Target, acyl carrier protein: MSTIEERVKKIIVEQLGVKEDEVVNSASFVDDLGADSLDTVELVMALEEEFDTEIPDEEAEKITTVQAAIDYIEAANK

Starting nanobody: ELQLVESGGGLVQAGGSLTVSCAASGSTSIINLMGWSRQAPGKERELVAEIMKIGITFYADTVKGRFTISRDNAKNTLYLQMNSLKPEDTAMYYCAAIRSLGYRGRLDDYWGQGTQVTVSG

Co-folded model of the target and the binder:
């Protein structure tokens, strides 16, 4: 079965409409992947639904890169 | 607990089609990831396809374009539509699910007992 990292990356690909090879761990959603503010809200909502978790607004503001999203979900599922 | 039961396997000619199903029962309320893996005799189990709760799919390269995974969250049933079947698709097909344990725990993997798919010719 897919790892949390693999699932997070697939969600990013789908929500932002980017290529899989663009979704490197250091990539910024806005600066590197072309996301706008609506895209980032929808991405956070997709992560919350897939992983059955809530991401408070103050934590969501820190989720600006692929690695930040992976780190949050991995910590929340420990 | 969560139980997974596969069905729909059988014998089919090369080039044919078959749909296998997996019914989930018991503690199904927070099934997140579901998928199909397969194992041919003498080989390691390999991932075939996965589908997330939110509908995003993954396919192994060997089945991409021929197989379609889907799920009915209301019925807690997973499907694999297999088209253009080849003899090398012959394997025991296993349903798998990951249930979130929420804030307390690790995700647990659950597996069915498998359904045999045999492709002749």
């Amino acid at each position: 079965m897919s790892t949390i990292e693999e699932r997070v990356k697939k969600i990013i690909v789908e929500q932002l409409g980017v290529k899989e090879d663009e979704v490197v761990n250091s990539a910024s959603f806005v600066d590197d992947l072309g996301a706008d503010s609506l895209d980032t809200v929808e991405l956070v909502m997709a992560l919350e639904e897939e992983f059955d978790t809530e991401i408070p607004d103050e934590e969501a503001e820190k989720i600006t890169t692929v690695q930040a999203a992976i780190d949050y979900i991995e910590a929340a599922n420990k | 607990e969560l139980q997974l039961v596969e069905s729909g396997g059988g014998l089919v000619q090369a080039g044919g089609s078959l749909t296998v199903s997996c019914a989930a029962s018991g503690s199904t309320s927070i099934i997140n990831l579901m998928g199909w893996s397969r194992q041919a005799p003498g080989k390691e189990r390999e991932l075939v396809a996965e589908i997330m709760k939110i509908g995003i799919t993954f396919y192994a390269d060997t089945v991409k374009g021929r197989f379609t995974i889907s799920r009915d969250n209301a019925k807690n049933t997973l499907y694999l539509q297999m088209n253009s079947l080849k003899p090398e698709d012959t394997a025991m097909y296993y349903c798998a699910a990951i249930r979130s344990l929420g804030y307390r725990g690790r995700l647990d993997d659950y597996w069915g007992q498998g359904t045999q798919v045999t492709v002749s010719g």

The site comprised the target's N-terminal Met1 and Ser2, a helical face running from Arg7 to Glu14, and an acidic stretch around Glu49, Glu50 and Asp52. Numbering is sequential along each chain, and both chains had a Glu50. Every structure and effect on binding described here came from computation, not experiment. Each step modified the best design so far, called the template.

Step 1 was E50H in CDR2, where binder Glu50 touched target Met1 and hydrogen-bonded to Ser2. Relative to the template, it was predicted to strongly disfavor complex formation. No reliable pose emerged; histidine perhaps could not reproduce those hydrogen bonds.

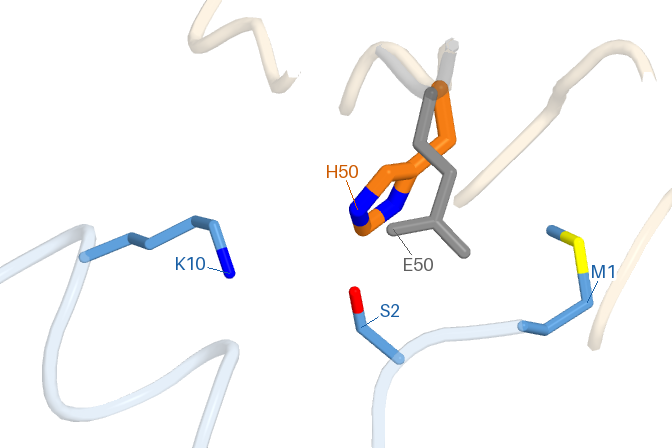
E50H overlaid on the earlier pose, with the old side chain gray, the new one orange, and target Met1, Ser2 and Lys10 blue. Here and below, any dashes link polar atoms that lie close in one sampled model; only those that persist from model to model count as bonds in the text.

Step 2, I54T, replaced a CDR2 isoleucine lying against target Ile11, Glu49 and Glu50. Our model estimated that it greatly diminished binding. The complex could not be placed with confidence. Smaller, polar threonine probably covered Ile11 poorly.

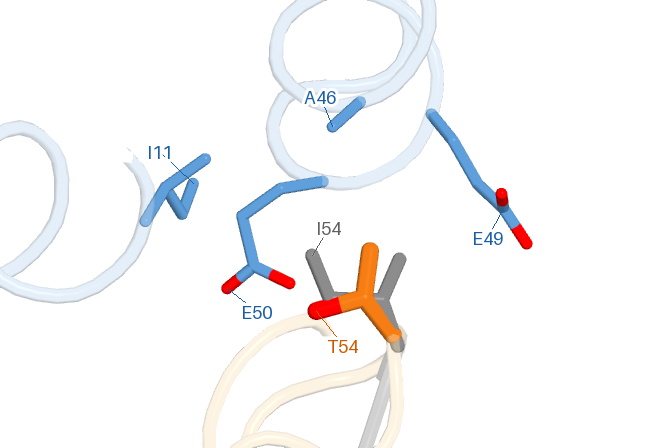
I54T beside target Ile11, Ala46, Glu49 and Glu50.

Step 3, N32Y, changed a CDR1 asparagine hydrogen-bonded to the backbone of target Glu50. The variant lost much of its predicted affinity. Its pose was uncertain, so crowding by the ring remained a guess.

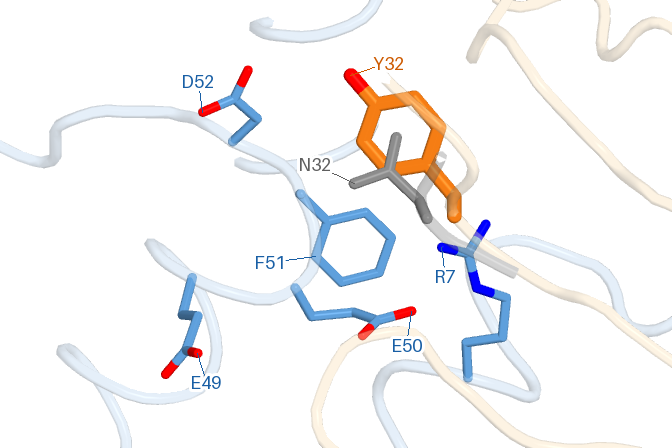
N32Y near target Arg7 and Glu49 through Asp52.

Step 4 was I30L, at a CDR1 residue that grazed target Asp52. The modelled interface was about as stable as before, and the template stayed. Leucine made fuller contact with Asp52, but hydrocarbon against an acidic residue probably offered little.

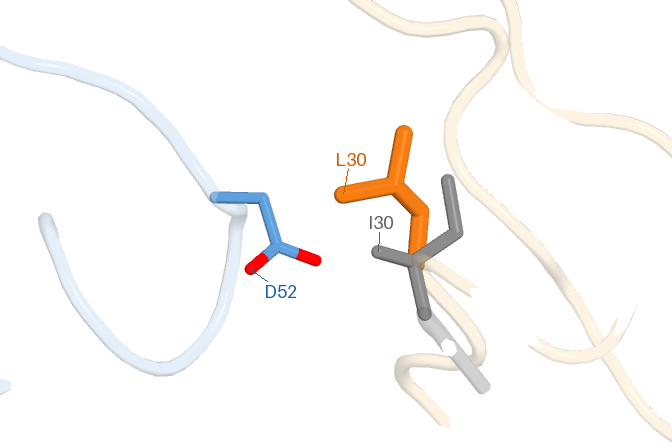
I30L beside target Asp52.

Step 5, I98L, altered a CDR3 contact with target Met1. Predicted complex formation seemed unaffected, and isoleucine remained. Leucine also touched Met1, apparently making an equivalent nonpolar contact.

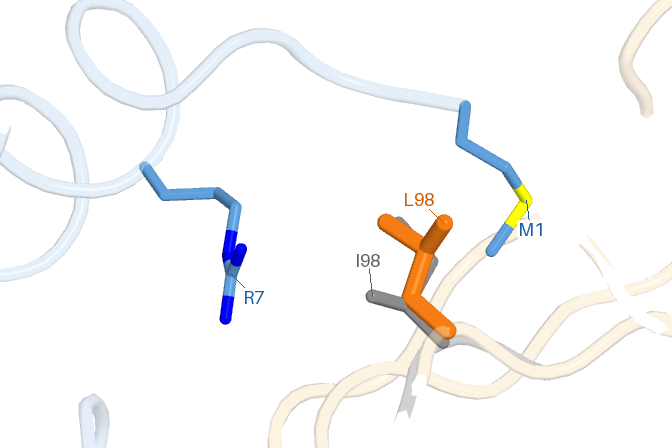
I98L with target Met1 and Arg7.

Step 6, R104N, replaced a CDR3 arginine with no persistent target contact. Our model estimated that it boosted binding, and it entered the template. Asparagine had no lasting partner either, so contacts did not explain the gain.

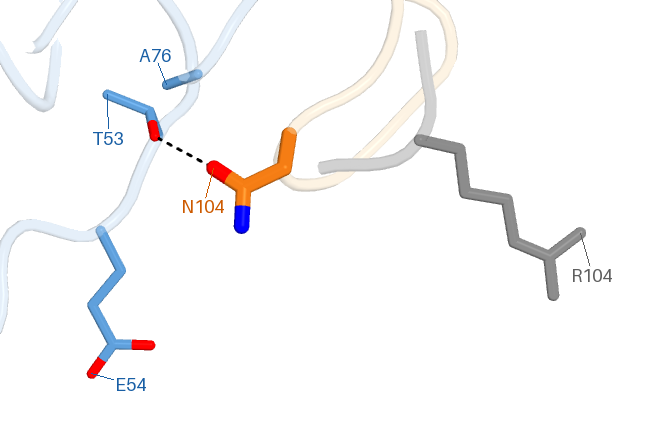
R104N near target Thr53, Glu54 and Ala76, with the old binder overlaid on the new pose.

Step 7 was E50Q, at the binder glutamate holding target Met1 and Ser2. The variant lost predicted affinity and was dropped. Glutamine kept the hydrogen bonds to Ser2 but lost close packing with both residues, while binder Phe58 left target Lys10. The negative charge may have mattered beside the target's amino terminus.

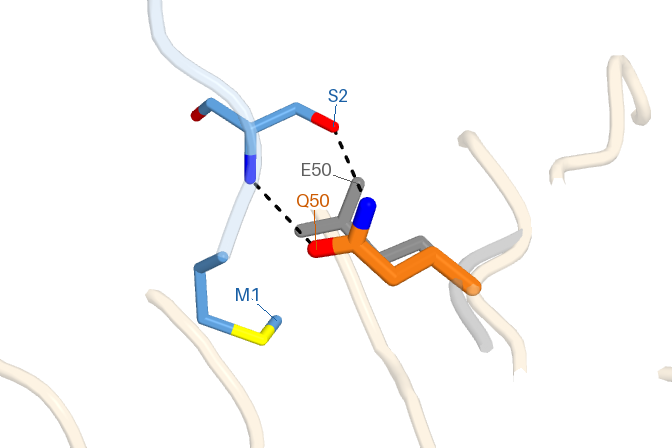
E50Q with target Met1 and Ser2.

Step 8 was F58M+Y103G+R106K. In CDR2, Phe58 rested against target Lys10, while the two CDR3 residues lacked stable contacts. The modelled interface was plausibly more stable, and all three replacements were kept. Met58 still met Lys10, Gly103 brushed target Asn77, and Lys106 remained unengaged. No single replacement could be credited.

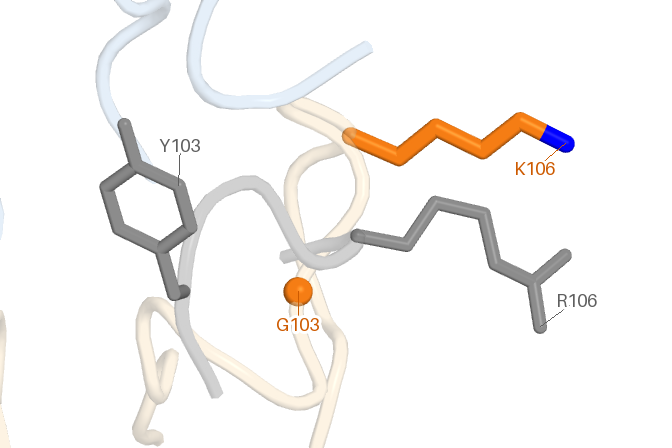
Y103G+R106K with the old binder overlaid on the new pose and no target residue close enough to draw.

Step 9, I98E, returned to the isoleucine against target Met1. It was predicted to favor complex formation and joined the template. Glu98 formed a salt bridge with target Arg7, while binder Ile30 and Asp109 gained contact with target Asp52 and Met1, respectively. These gains apparently outweighed the loss of binder Lys53's salt bridges to target Glu49 and Asp52, and of binder Asn32's hydrogen bond to Asp52.

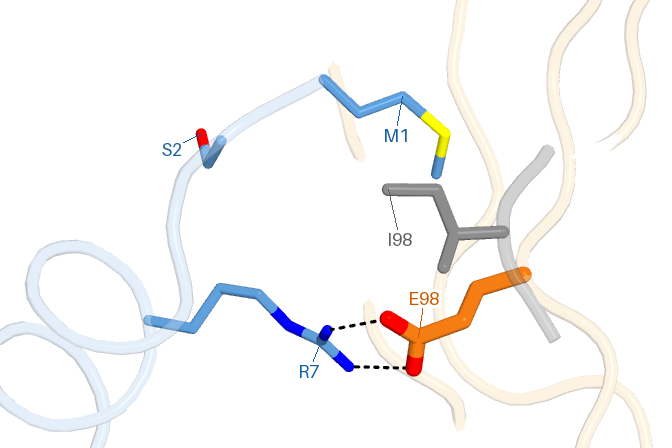
I98E with target Met1, Ser2 and Arg7.

Step 10, N32L, replaced the asparagine that bonded to target Glu50's backbone and lay against Glu50 and Phe51. Our model estimated essentially unchanged binding, so Asn32 stayed. Leucine touched target Glu50, Phe51 and Asp52, and binder Lys53 regained its salt bridge to Glu49 while losing other contacts. The asparagine's hydrogen bond therefore looked replaceable.

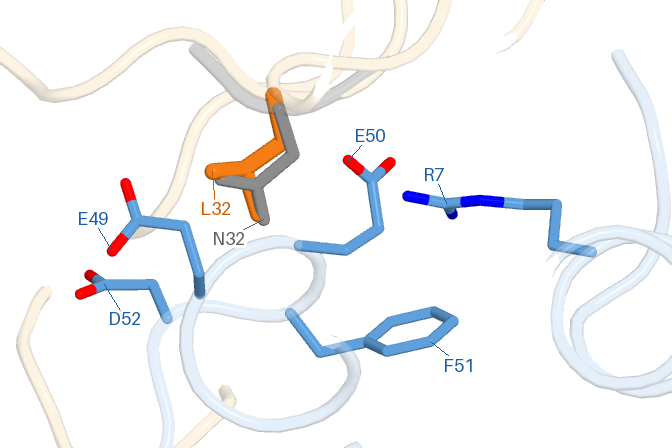
N32L near target Arg7 and Glu49 through Asp52.

Step 11 repeated E50Q on the newer template, where the glutamate still held target Met1 and Ser2. Predicted affinity fell sharply. Glutamine kept the Met1 contact and a hydrogen bond to Ser2, but lost the bond to its backbone, and the pose shifted. The carboxylate seemed to help anchor the binder's orientation.

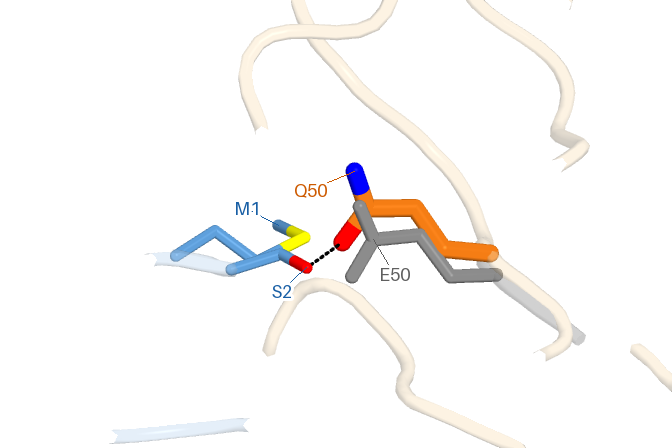
E50Q beside target Met1 and Ser2.

Step 12, I54N, changed the isoleucine nestled among target Ile11, Glu49 and Glu50. The modelled interface was far less stable. Asparagine held no lasting contact, and neighboring binder Lys53 lost its grip on target Glu50. Nonpolar bulk here probably seated this part of CDR2.

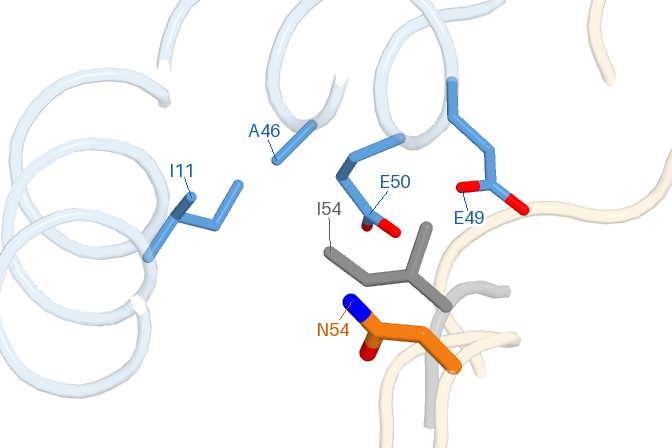
I54N with target Ile11, Ala46, Glu49 and Glu50.

Step 13 was N32H, at the asparagine beside target Glu50 and Phe51. Relative to the template, it was predicted to disfavor complex formation. Histidine bonded to the backbones of target Glu49 and Glu50, and CDR3 gained bonds to target Asp52. However, binder Ile30 and Lys53 lost contacts, and binder Glu98 approached the like-charged target Glu50. As with tyrosine, a ring may have been hard to accommodate.

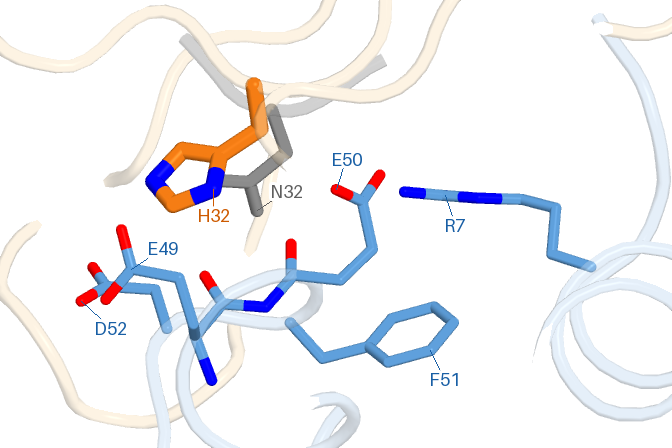
N32H near target Arg7 and Glu49 through Asp52.

Step 14, I56N, replaced a CDR2 isoleucine spanning target Lys10, Ile11 and Glu14. Our model estimated that it diminished binding. Asparagine hydrogen-bonded to Glu14 but left the other two, suggesting that nonpolar coverage of this helix was worth more.

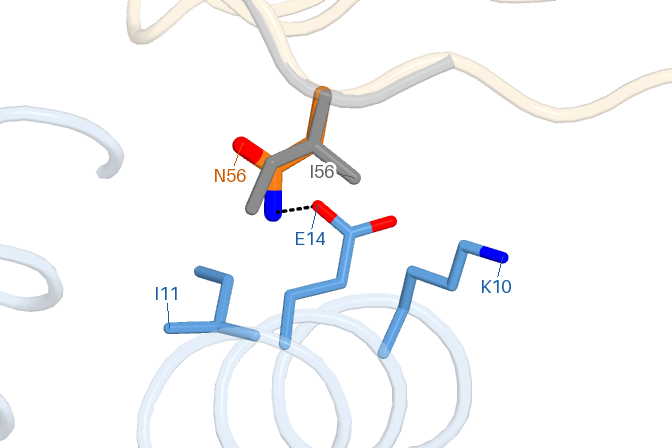
I56N with target Lys10, Ile11 and Glu14.

Step 15, L107Y, changed a CDR3 leucine resting on target Asn77. The variant roughly kept its predicted affinity and was not adopted. Tyrosine still touched Asn77, and the backbone of binder Gly103 bonded to target Asp52, without evident net benefit.

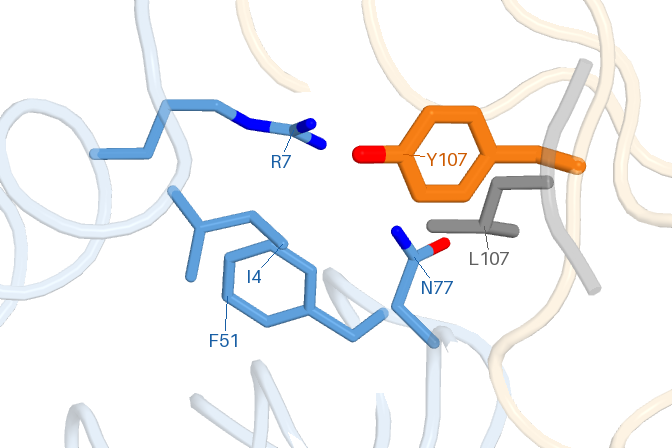
L107Y among target Ile4, Arg7, Phe51 and Asn77.

Step 16, L107F, changed the same leucine on target Asn77. The modelled interface was plausibly more stable, and this became the template. Phenylalanine reached target Ile4 as well as Asn77. The backbones of binder Gly103 and Gly105 bonded to target Asp52, and Gly105 also to Asn77. A ring without tyrosine's hydroxyl may have settled better beside nonpolar Ile4.

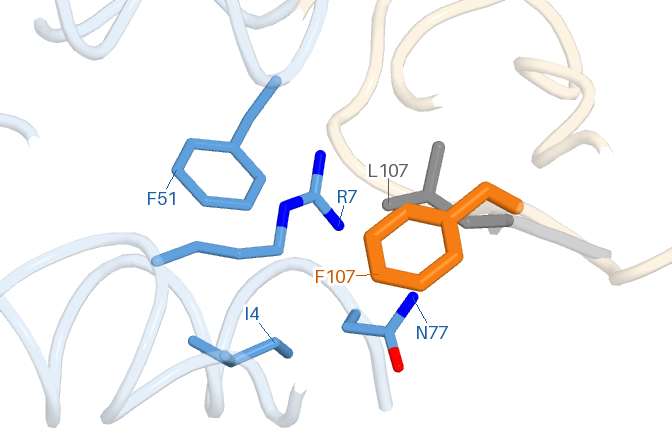
L107F among target Ile4, Arg7, Phe51 and Asn77.

Step 17, S100T, altered a CDR3 serine hydrogen-bonded to target Asp52. It was predicted to strongly disfavor complex formation. Threonine only skimmed target Phe51 and Asn77, and the bonds from binder positions 100, 103 and 105 to Asp52 disappeared. The added methyl group probably disturbed a closely fitted loop.

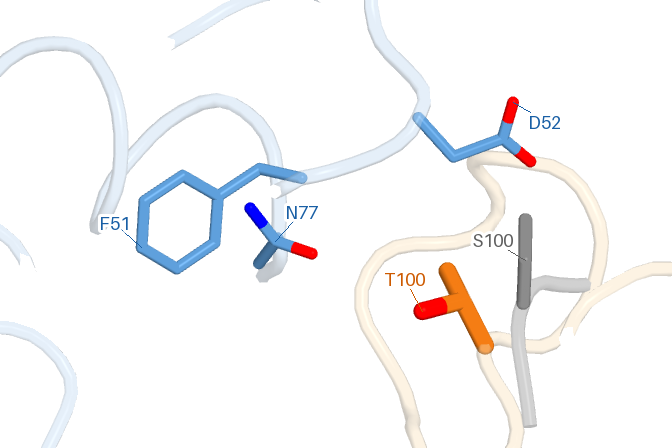
S100T with target Phe51, Asp52 and Asn77.

Step 18 was I54K+I56Y+S100R. The two isoleucines covered target Ile11 and its surroundings, and the serine bonded to target Asp52. Our model estimated greatly diminished binding. Lys54 and Arg100 formed salt bridges with target Glu49 and Asp52, respectively, and Tyr56 hydrogen-bonded to target Gln15. Neither position 54 nor 56 still touched Ile11, a likely cost, though the replacements' effects could not be separated.

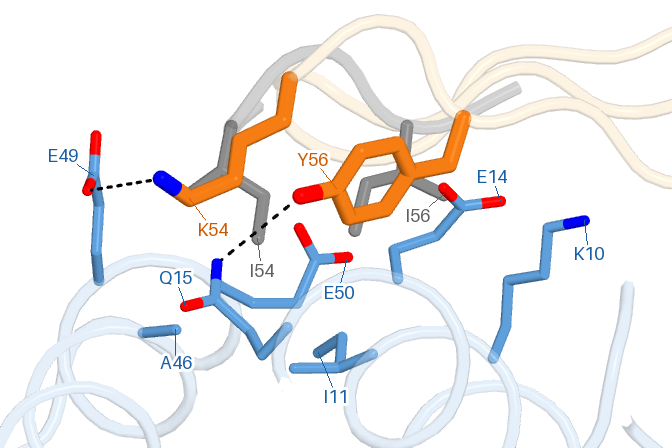
I54K+I56Y with target Lys10, Ile11, Glu14, Gln15, Glu49 and Glu50.

Step 19, K53N, replaced a CDR2 lysine that lay along target Glu49 and Glu50 and hydrogen-bonded to both. The variant suffered a large loss of predicted affinity. Only the bond from its own backbone to Glu50 survived, and binder Ile30 and Asp109 also lost contacts. Asparagine was probably too short to substitute, and it lacked a charge suited to this acidic patch.

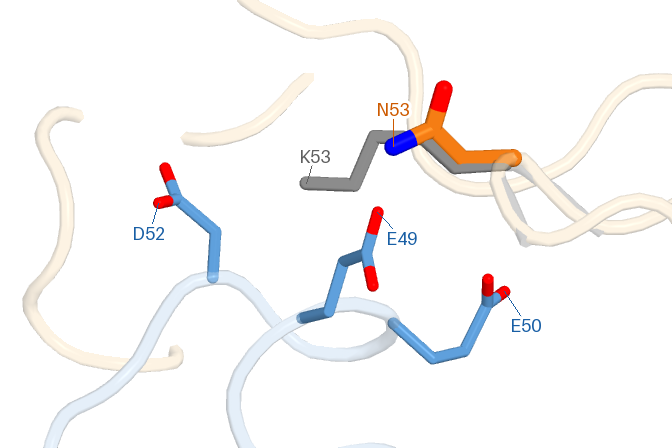
K53N beside target Glu49, Glu50 and Asp52.

The best design carried F58M+I98E+Y103G+R104N+R106K+L107F. Its interface was modelled with confidence, and its predicted binding was far better than the starting nanobody's.

Final nanobody: ELQLVESGGGLVQAGGSLTVSCAASGSTSIINLMGWSRQAPGKERELVAEIMKIGITMYADTVKGRFTISRDNAKNTLYLQMNSLKPEDTAMYYCAAERSLGGNGKFDDYWGQGTQVTVSG

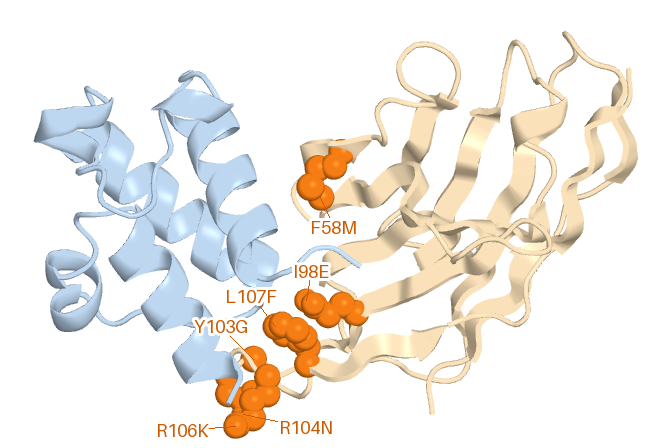
The final complex, with the target pale blue, the binder pale orange, and side chains that differ from the start as orange spheres.

Overall, the predictions favored a nonpolar CDR2 surface over target Ile11, supplied by binder Met52, Ile54 and Ile56. Around it they favored specific polar partners: binder Glu50 at target Met1 and Ser2, a long Lys53 along target Glu49 and Glu50, and Glu98 opposite target Arg7. Elsewhere in CDR3, they preferred a small Ser100 and backbone hydrogen bonds at target Asp52, with Phe107 against target Ile4 and Asn77. Leucine was tolerated at binder positions 30 and 32 without improving them.

The predictions argued against polar residues at binder positions 54 and 56, rings at 32, losing the carboxylate at 50, shortening 53, and branching at 100. New salt bridges or hydrogen bonds did not rescue variants that gave up nonpolar contact with target Ile11.